# Reshaping a nanobody against a Flavobacterium DUF4296 protein

The surface this nanobody covers is largely helical, with acidic glutamates lying beside greasy leucine and valine side chains. It belongs to a DUF4296 domain-containing protein from Flavobacterium.

Target sequence: MKKIFAFVVLFFAFTMNSFAQQEEVREEIALLAKSDAKEITEYLELGDTELSDFYRLFYYKHDELSKSTNEERKAVISKSVKASIEASITPDKLKKLNTNPKLFKKLTH

Starting nanobody: DVQLQASGGGSVQAGGSLRLSCVASQNISSLKSMGWYRQVPGSQRERVALILDDVTEYAGSVEGRFTISRDNAKNSIYLQMNNLKPEDSAVYYCRAYLGRIYWGQGTQVTVSS

Predicted complex (target, then binder):
Amino acid sequence: MKKIFAFVVLFFAFTMNSFAQQEEVREEIALLAKSDAKEITEYLELGDTELSDFYRLFYYKHDELSKSTNEERKAVISKSVKASIEASITPDKLKKLNTNPKLFKKLTH
Amino acid sequence: DVQLQASGGGSVQAGGSLRLSCVASQNISSLKSMGWYRQVPGSQRERVALILDDVTEYAGSVEGRFTISRDNAKNSIYLQMNNLKPEDSAVYYCRAYLGRIYWGQGTQVTVSS
């Protein structure tokens, strides 16, 4: 009886700690995505619709990177994000972004 | 695993200044974010300052008074705390993110009125 109680208490404590860590990681992903979206929209002088769309894209990026365990998977994610950025902006905005390769690399990695 | 060592806490009078340091066990240029959090007994930790590569963010209560900075050569971030108030008294923690959250030890800051 007491061993069963101790096991159940340890199990619940373990699961609660895992949920707390996942919550903190999700909050961090949201902050990183928000920062990326703000940076690209301010640099390219884009509006609120683009800010919201880029937030979702960069949330996807950071979420997938946080789950990735190898460099090949990370490279696939980076390529997908780059293609999505290129498809989401006008040619003039893409030309401007390409003049800042440091920012473009940051946004895709 | 990333190890973080925070230091620089102490006691000061209101209006005074302190500089906190946090040294990481690995190259901080590889970390996605770093920051400073604080906690008073009986409350949750609150974010004070965050540095995301070139971007900084601050809690409204410290903006204009606190400055976060990084020095990649020393593998460190800093928190310059100016015009300290009694409500800034707390244990201050360094935090980093690289797929997981890593916490440093706390350093006590005490501001007397």

Every structure and outcome here is computed rather than measured. Numbering runs sequentially along each chain, with no antibody scheme, and CDR1 to CDR3 are the nanobody's binding loops.

## Round 1: K32F and D53G

Binder K32 in CDR1 touches target L32, and binder D53 in CDR2 rests against target K106. Is the effect of K32F with D53G on affinity positive, negative or null?

Prediction: Positive, and both mutations carry forward.

The nanobody shifts, and F32 nestles among target E28, I29, L32, H62 and S66, while G53 has no steady partner. Binder Y37 gains a hydrogen bond to target E24, and binder R47 a salt bridge to target E28. Burying the ring probably helps, though neither mutation is tested alone.

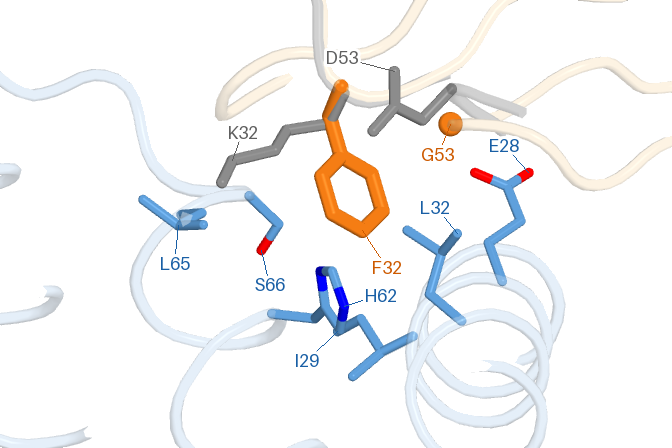
K32F and D53G near target E28, I29, L32, H62 and S66, with the old binder laid onto the new pose (old side chains gray, new orange, target residues blue). Each close-up shows one of several predicted models, with close polar atoms joined by dashes; the text goes by what most predictions agree on, which may be fewer bonds.

## Round 2: R95A and Y97E

In CDR3, R95 pairs with target E28, and Y97 lies against target V25 and S66. If the binder carried R95A and Y97E, would binding get stronger?

Prediction: No, it would weaken sharply.

No reliable bound arrangement emerges. Removing a positive charge and adding a negative one probably suits this acidic surface poorly.

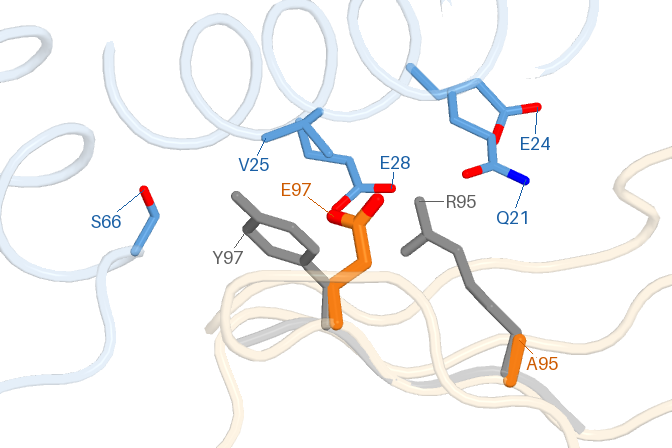
R95A and Y97E laid onto the earlier pose, near target E24, V25, E28 and S66.

## Round 3: Y97L, L98Y and I101V

Along CDR3, Y97 touches target V25 and S66, L98 meets target K67 and S68, and I101 meets target Q21. Do Y97L, L98Y and I101V tighten or loosen the modelled complex?

Prediction: They loosen it.

L97 keeps only V25, Y98 moves to target T69, and V101 stays on Q21. Binder R47 loses its salt bridge. This round alone cannot divide the blame.

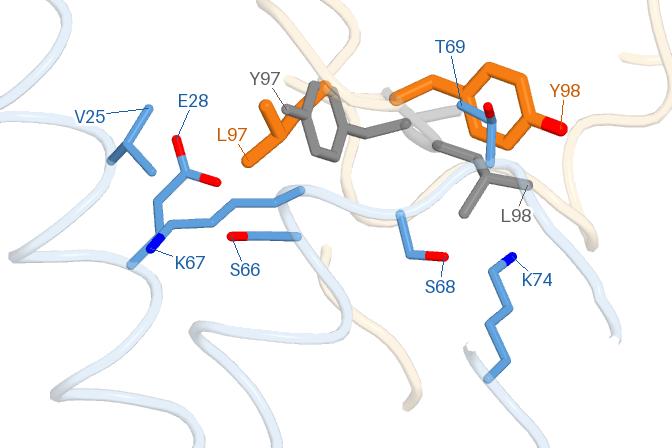
Y97L and L98Y beside target V25, S66, K67, S68 and T69.

## Round 4: I101V

Binder I101 leans on target Q21. True or false: compared with the best design so far, I101V alone changes binding very little.

Prediction: True, and isoleucine stays.

Valine, one carbon smaller, only grazes Q21, so that contact seems to contribute little in this design.

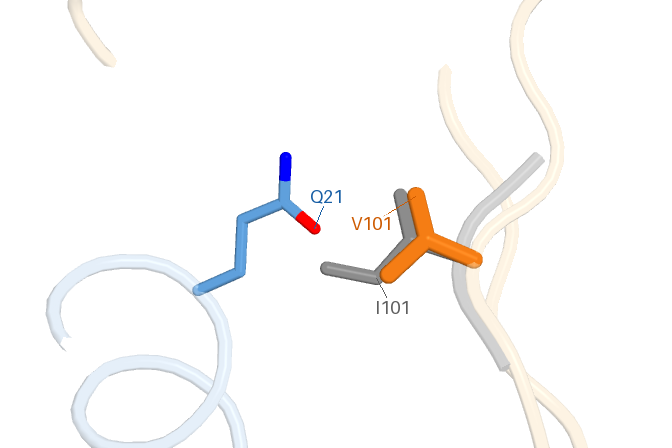
I101V next to target Q21.

## Round 5: F32Y and L52N

Binder F32 sits among target E28, I29, L32, H62 and S66, and L52 in CDR2 covers target E28 and L32. Do F32Y and L52N weaken the interaction?

Prediction: Yes, severely.

The nanobody cannot be placed with confidence. Both mutations bring polar groups toward target L32, where shedding water may be costly, and either could be responsible.

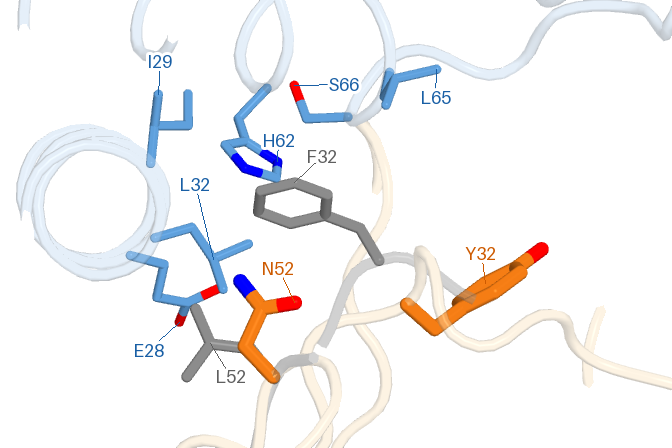
F32Y and L52N laid onto the earlier pose, among target E28, I29, L32, H62 and S66.

## Round 6: L98Y

Binder L98 rests on target K67 and S68, where a helix gives way to a loop. Is the effect of L98Y alone positive, negative or null?

Prediction: Negative.

The tyrosine settles against target T69, and neighbouring binder G99 loses its backbone hydrogen bond with target S66. In this design, fitting the larger ring may pull CDR3 out of position.

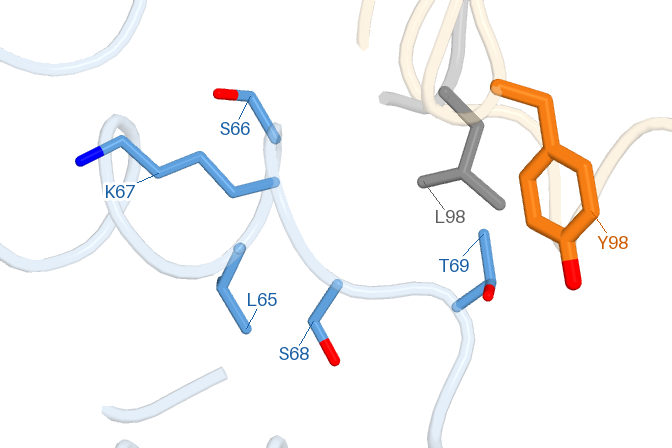
L98Y alongside target S66, K67, S68 and T69.

## Round 7: S33K and V55F

S33 in CDR1 hydrogen-bonds to target E28, and V55 in CDR2 touches target L32. Would S33K with V55F strengthen binding?

Prediction: No, it would become much weaker.

There is no trustworthy complex to inspect. Lysine looks like a natural partner for glutamate, but it may be too long for the space serine occupies. The phenylalanine's share is unknown.

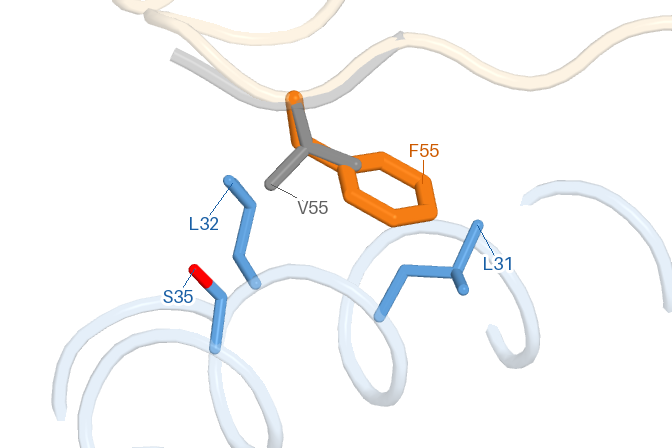
V55F laid onto the earlier pose, near target L31, L32 and S35.

## Round 8: Y97L

Binder Y97 spans target V25 and S66. Does Y97L on its own tighten or loosen the modelled complex?

Prediction: It loosens it greatly.

Leucine holds V25 but loses S66, suggesting that this design depends on the ring's reach. The penalty exceeds that of round 3, which includes the same mutation, so the effects apparently do not simply add.

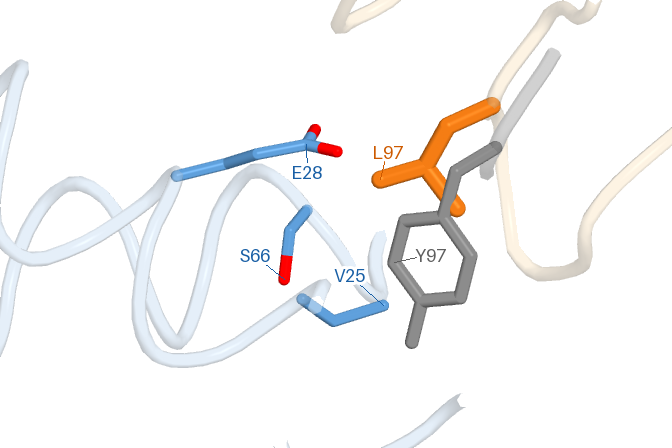
Y97L with target V25, E28 and S66.

## Round 9: G53P and Y97W

Binder G53 has no lasting contact, while Y97 touches target V25 and S66. True or false: G53P with Y97W changes binding very little.

Prediction: False; binding deteriorates badly.

The nanobody's placement becomes uncertain. Proline may force an awkward backbone shape on CDR2, or tryptophan may be too bulky for the tyrosine's site.

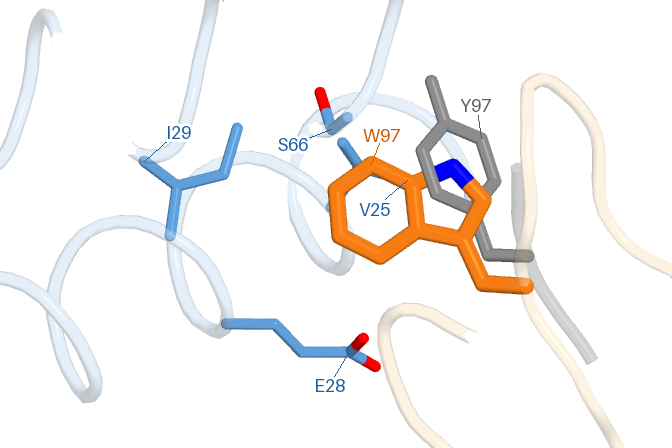
Y97W near target V25, E28, I29 and S66.

## Round 10: D54N

D54 in CDR2 forms a salt bridge with target K106. Does D54N weaken the interaction?

Prediction: Yes, it does.

Asparagine is similar in shape but uncharged, and it finds no steady partner. Losing the attraction to K106 is the likely cost.

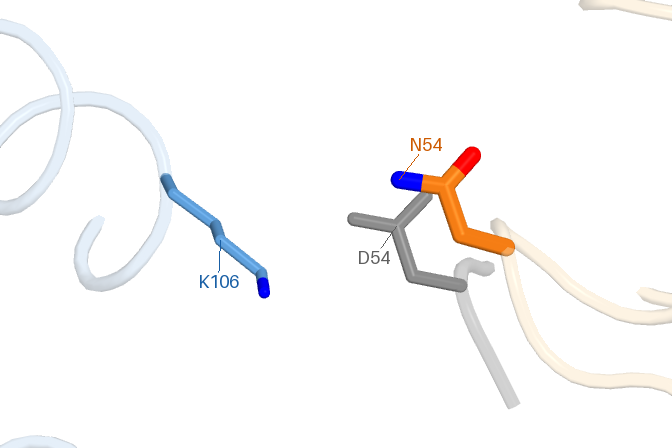
D54N beside target K106.

## Round 11: D54S and G99N

Binder D54 pairs with target K106, and G99 in CDR3 bonds backbone to backbone with target S66. Is the effect of D54S with G99N positive, negative or null?

Prediction: Negative.

The binder shifts. S54 hydrogen-bonds to target E39, and N99 only brushes S66. Binder F32 trades target I29 and S66 for L65 and H109, and binder Y37 loses its hydrogen bond. Glycine may be what lets CDR3 approach closely, but D54S also removes a salt bridge.

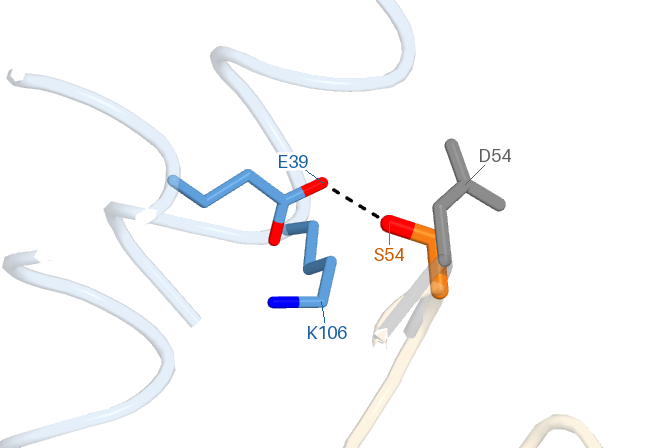
D54S with target E39 and K106, the old binder laid onto the new pose.

## Round 12: L52A, V55Y and Y97L

Binder L52 touches target E28 and L32, V55 touches that same leucine, and Y97 meets target V25 and S66. Would L52A, V55Y and Y97L together strengthen binding?

Prediction: Yes, and all three join the best design so far.

A52 stays on target L32, Y55 covers L32 and S35, and L97 keeps V25. Binder F32 adds target L65, while binder R47 and D54 lose their salt bridges. Since Y97L alone is so damaging, the CDR2 pair appears to compensate, perhaps because shrinking one side chain makes room for a ring at the other.

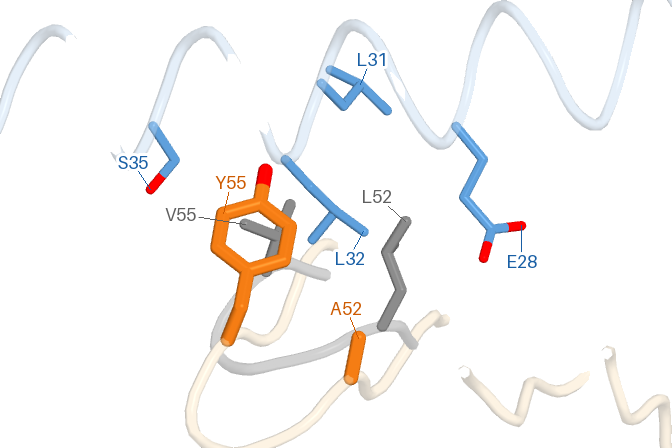
L52A and V55Y against target E28, L31, L32 and S35.

## Round 13: I101V

Binder I101 now touches both Q21 and V25 of the target. Does I101V tighten or loosen this modelled complex?

Prediction: It tightens it, and valine is kept.

V101 contacts only Q21, and binder R47 gains a salt bridge to target E24. The same mutation is neutral in round 4, so its value seems to depend on its surroundings. With leucine at binder position 97, the smaller side chain may let the framework settle closer.

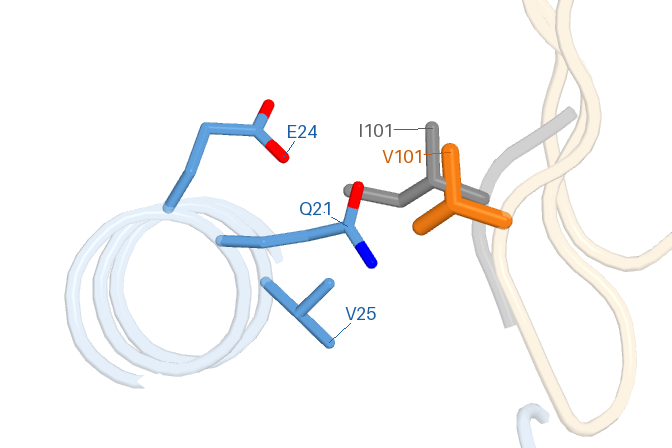
I101V near target Q21, E24 and V25.

## Round 14: Y55F

Binder Y55 lies across target L32 and S35. True or false: Y55F changes binding very little.

Prediction: True, so tyrosine remains.

Phenylalanine keeps both contacts and adds target L31. The ring apparently does the work, with little help from the hydroxyl. This also hints that S33K is the trouble in round 7, although that variant still has the larger L52.

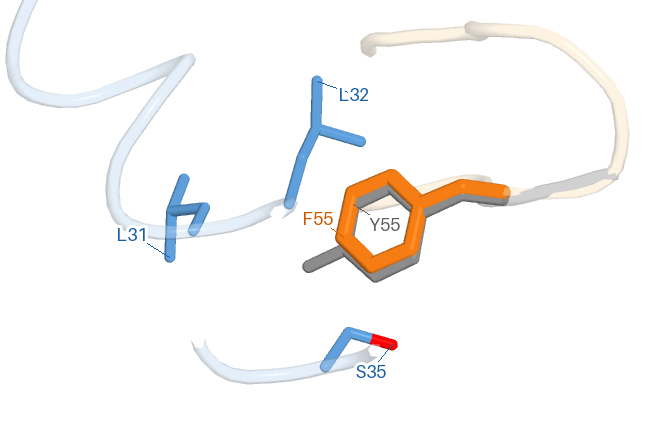
Y55F beside target L31, L32 and S35.

## Round 15: D54S and L98Y

Binder D54 now has no steady partner, and L98 rests on target T69. Do D54S and L98Y weaken the interaction?

Prediction: No, it tightens, and both carry forward.

Y98 lies against T69 and hydrogen-bonds to its backbone, S54 grazes target K106, and binder L97 moves from target V25 to S66. Unlike in round 6, binder G99 keeps its backbone bond, and D54 no longer has a salt bridge to lose. Those differences may explain the reversal, but neither mutation can claim it alone.

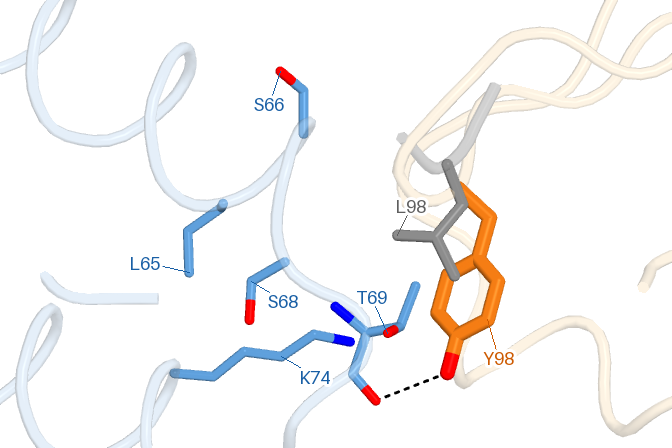
L98Y near target L65, S66, S68, T69 and K74.

## Round 16: L50F, Y55T and G99D

In CDR2, L50 touches target E28 and Y55 covers target L32 and S35, while binder G99 bonds to the backbone of target S66. Is the effect of L50F, Y55T and G99D positive, negative or null?

Prediction: Negative.

F50 reaches target E28, L31 and L32, but T55 keeps only L32, and D99 loses the backbone bond and just skims target T69. Binder Y37, R47 and R95 all lose their polar links to target E24. These losses probably outweigh the added packing.

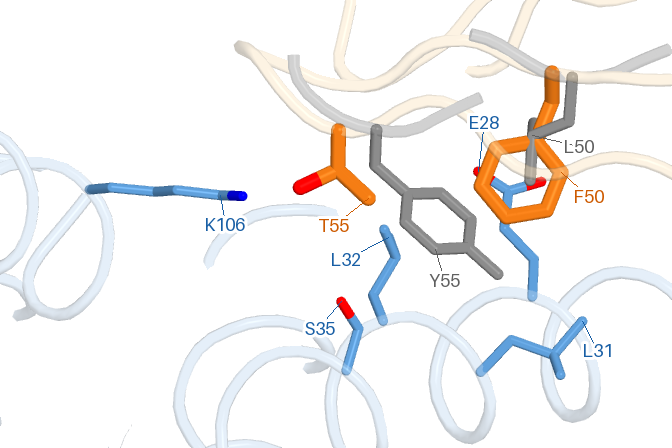
L50F and Y55T with target E28, L31, L32, S35 and K106.

## The resulting design

The best design overall comes from round 15 and is predicted to bind far better than the start, with a confidently modelled interface. It carries K32F, L52A, D53G, D54S, V55Y, Y97L, L98Y and I101V.

Final sequence: DVQLQASGGGSVQAGGSLRLSCVASQNISSLFSMGWYRQVPGSQRERVALIAGSYTEYAGSVEGRFTISRDNAKNSIYLQMNNLKPEDSAVYYCRALYGRVYWGQGTQVTVSS

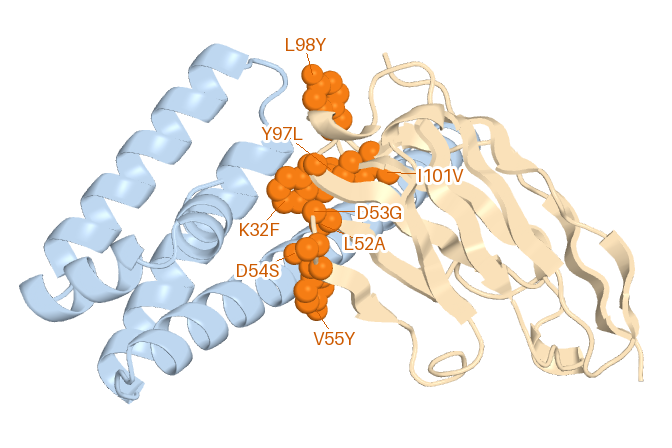
The whole final complex, with the target pale blue, the binder pale orange and side chains that differ from the start as orange spheres.

## What this target wants from a binder

The predictions favor hydrophobic cover around target L32. Binder F32 sits among target I29, L32, H62, L65 and S66. Nearby, a small alanine at binder position 52 works together with a ring at 55, where tyrosine and phenylalanine do about equally well.

For the target's glutamates, they favor positive charges and hydrogen-bond donors. Binder R95 pairs with both E24 and E28, framework residues Y37 and R47 engage E24, and the small S33 bonds to E28.

In CDR3, they favor glycine at 99 for the backbone bond to target S66. Leucine at 97, tyrosine at 98 against target T69 and valine at 101 against target Q21 appear in improved designs only alongside A52 and Y55, so they should not be copied in isolation.

The modelled setbacks, mostly from combined mutations, argue against polar groups at binder positions 32 and 52, lysine at 33, proline at 53, removing R95, glutamate or tryptophan at 97, and replacing G99. Removing the charge at 54 looks costly while it pairs with target K106, and acceptable once that pairing is gone.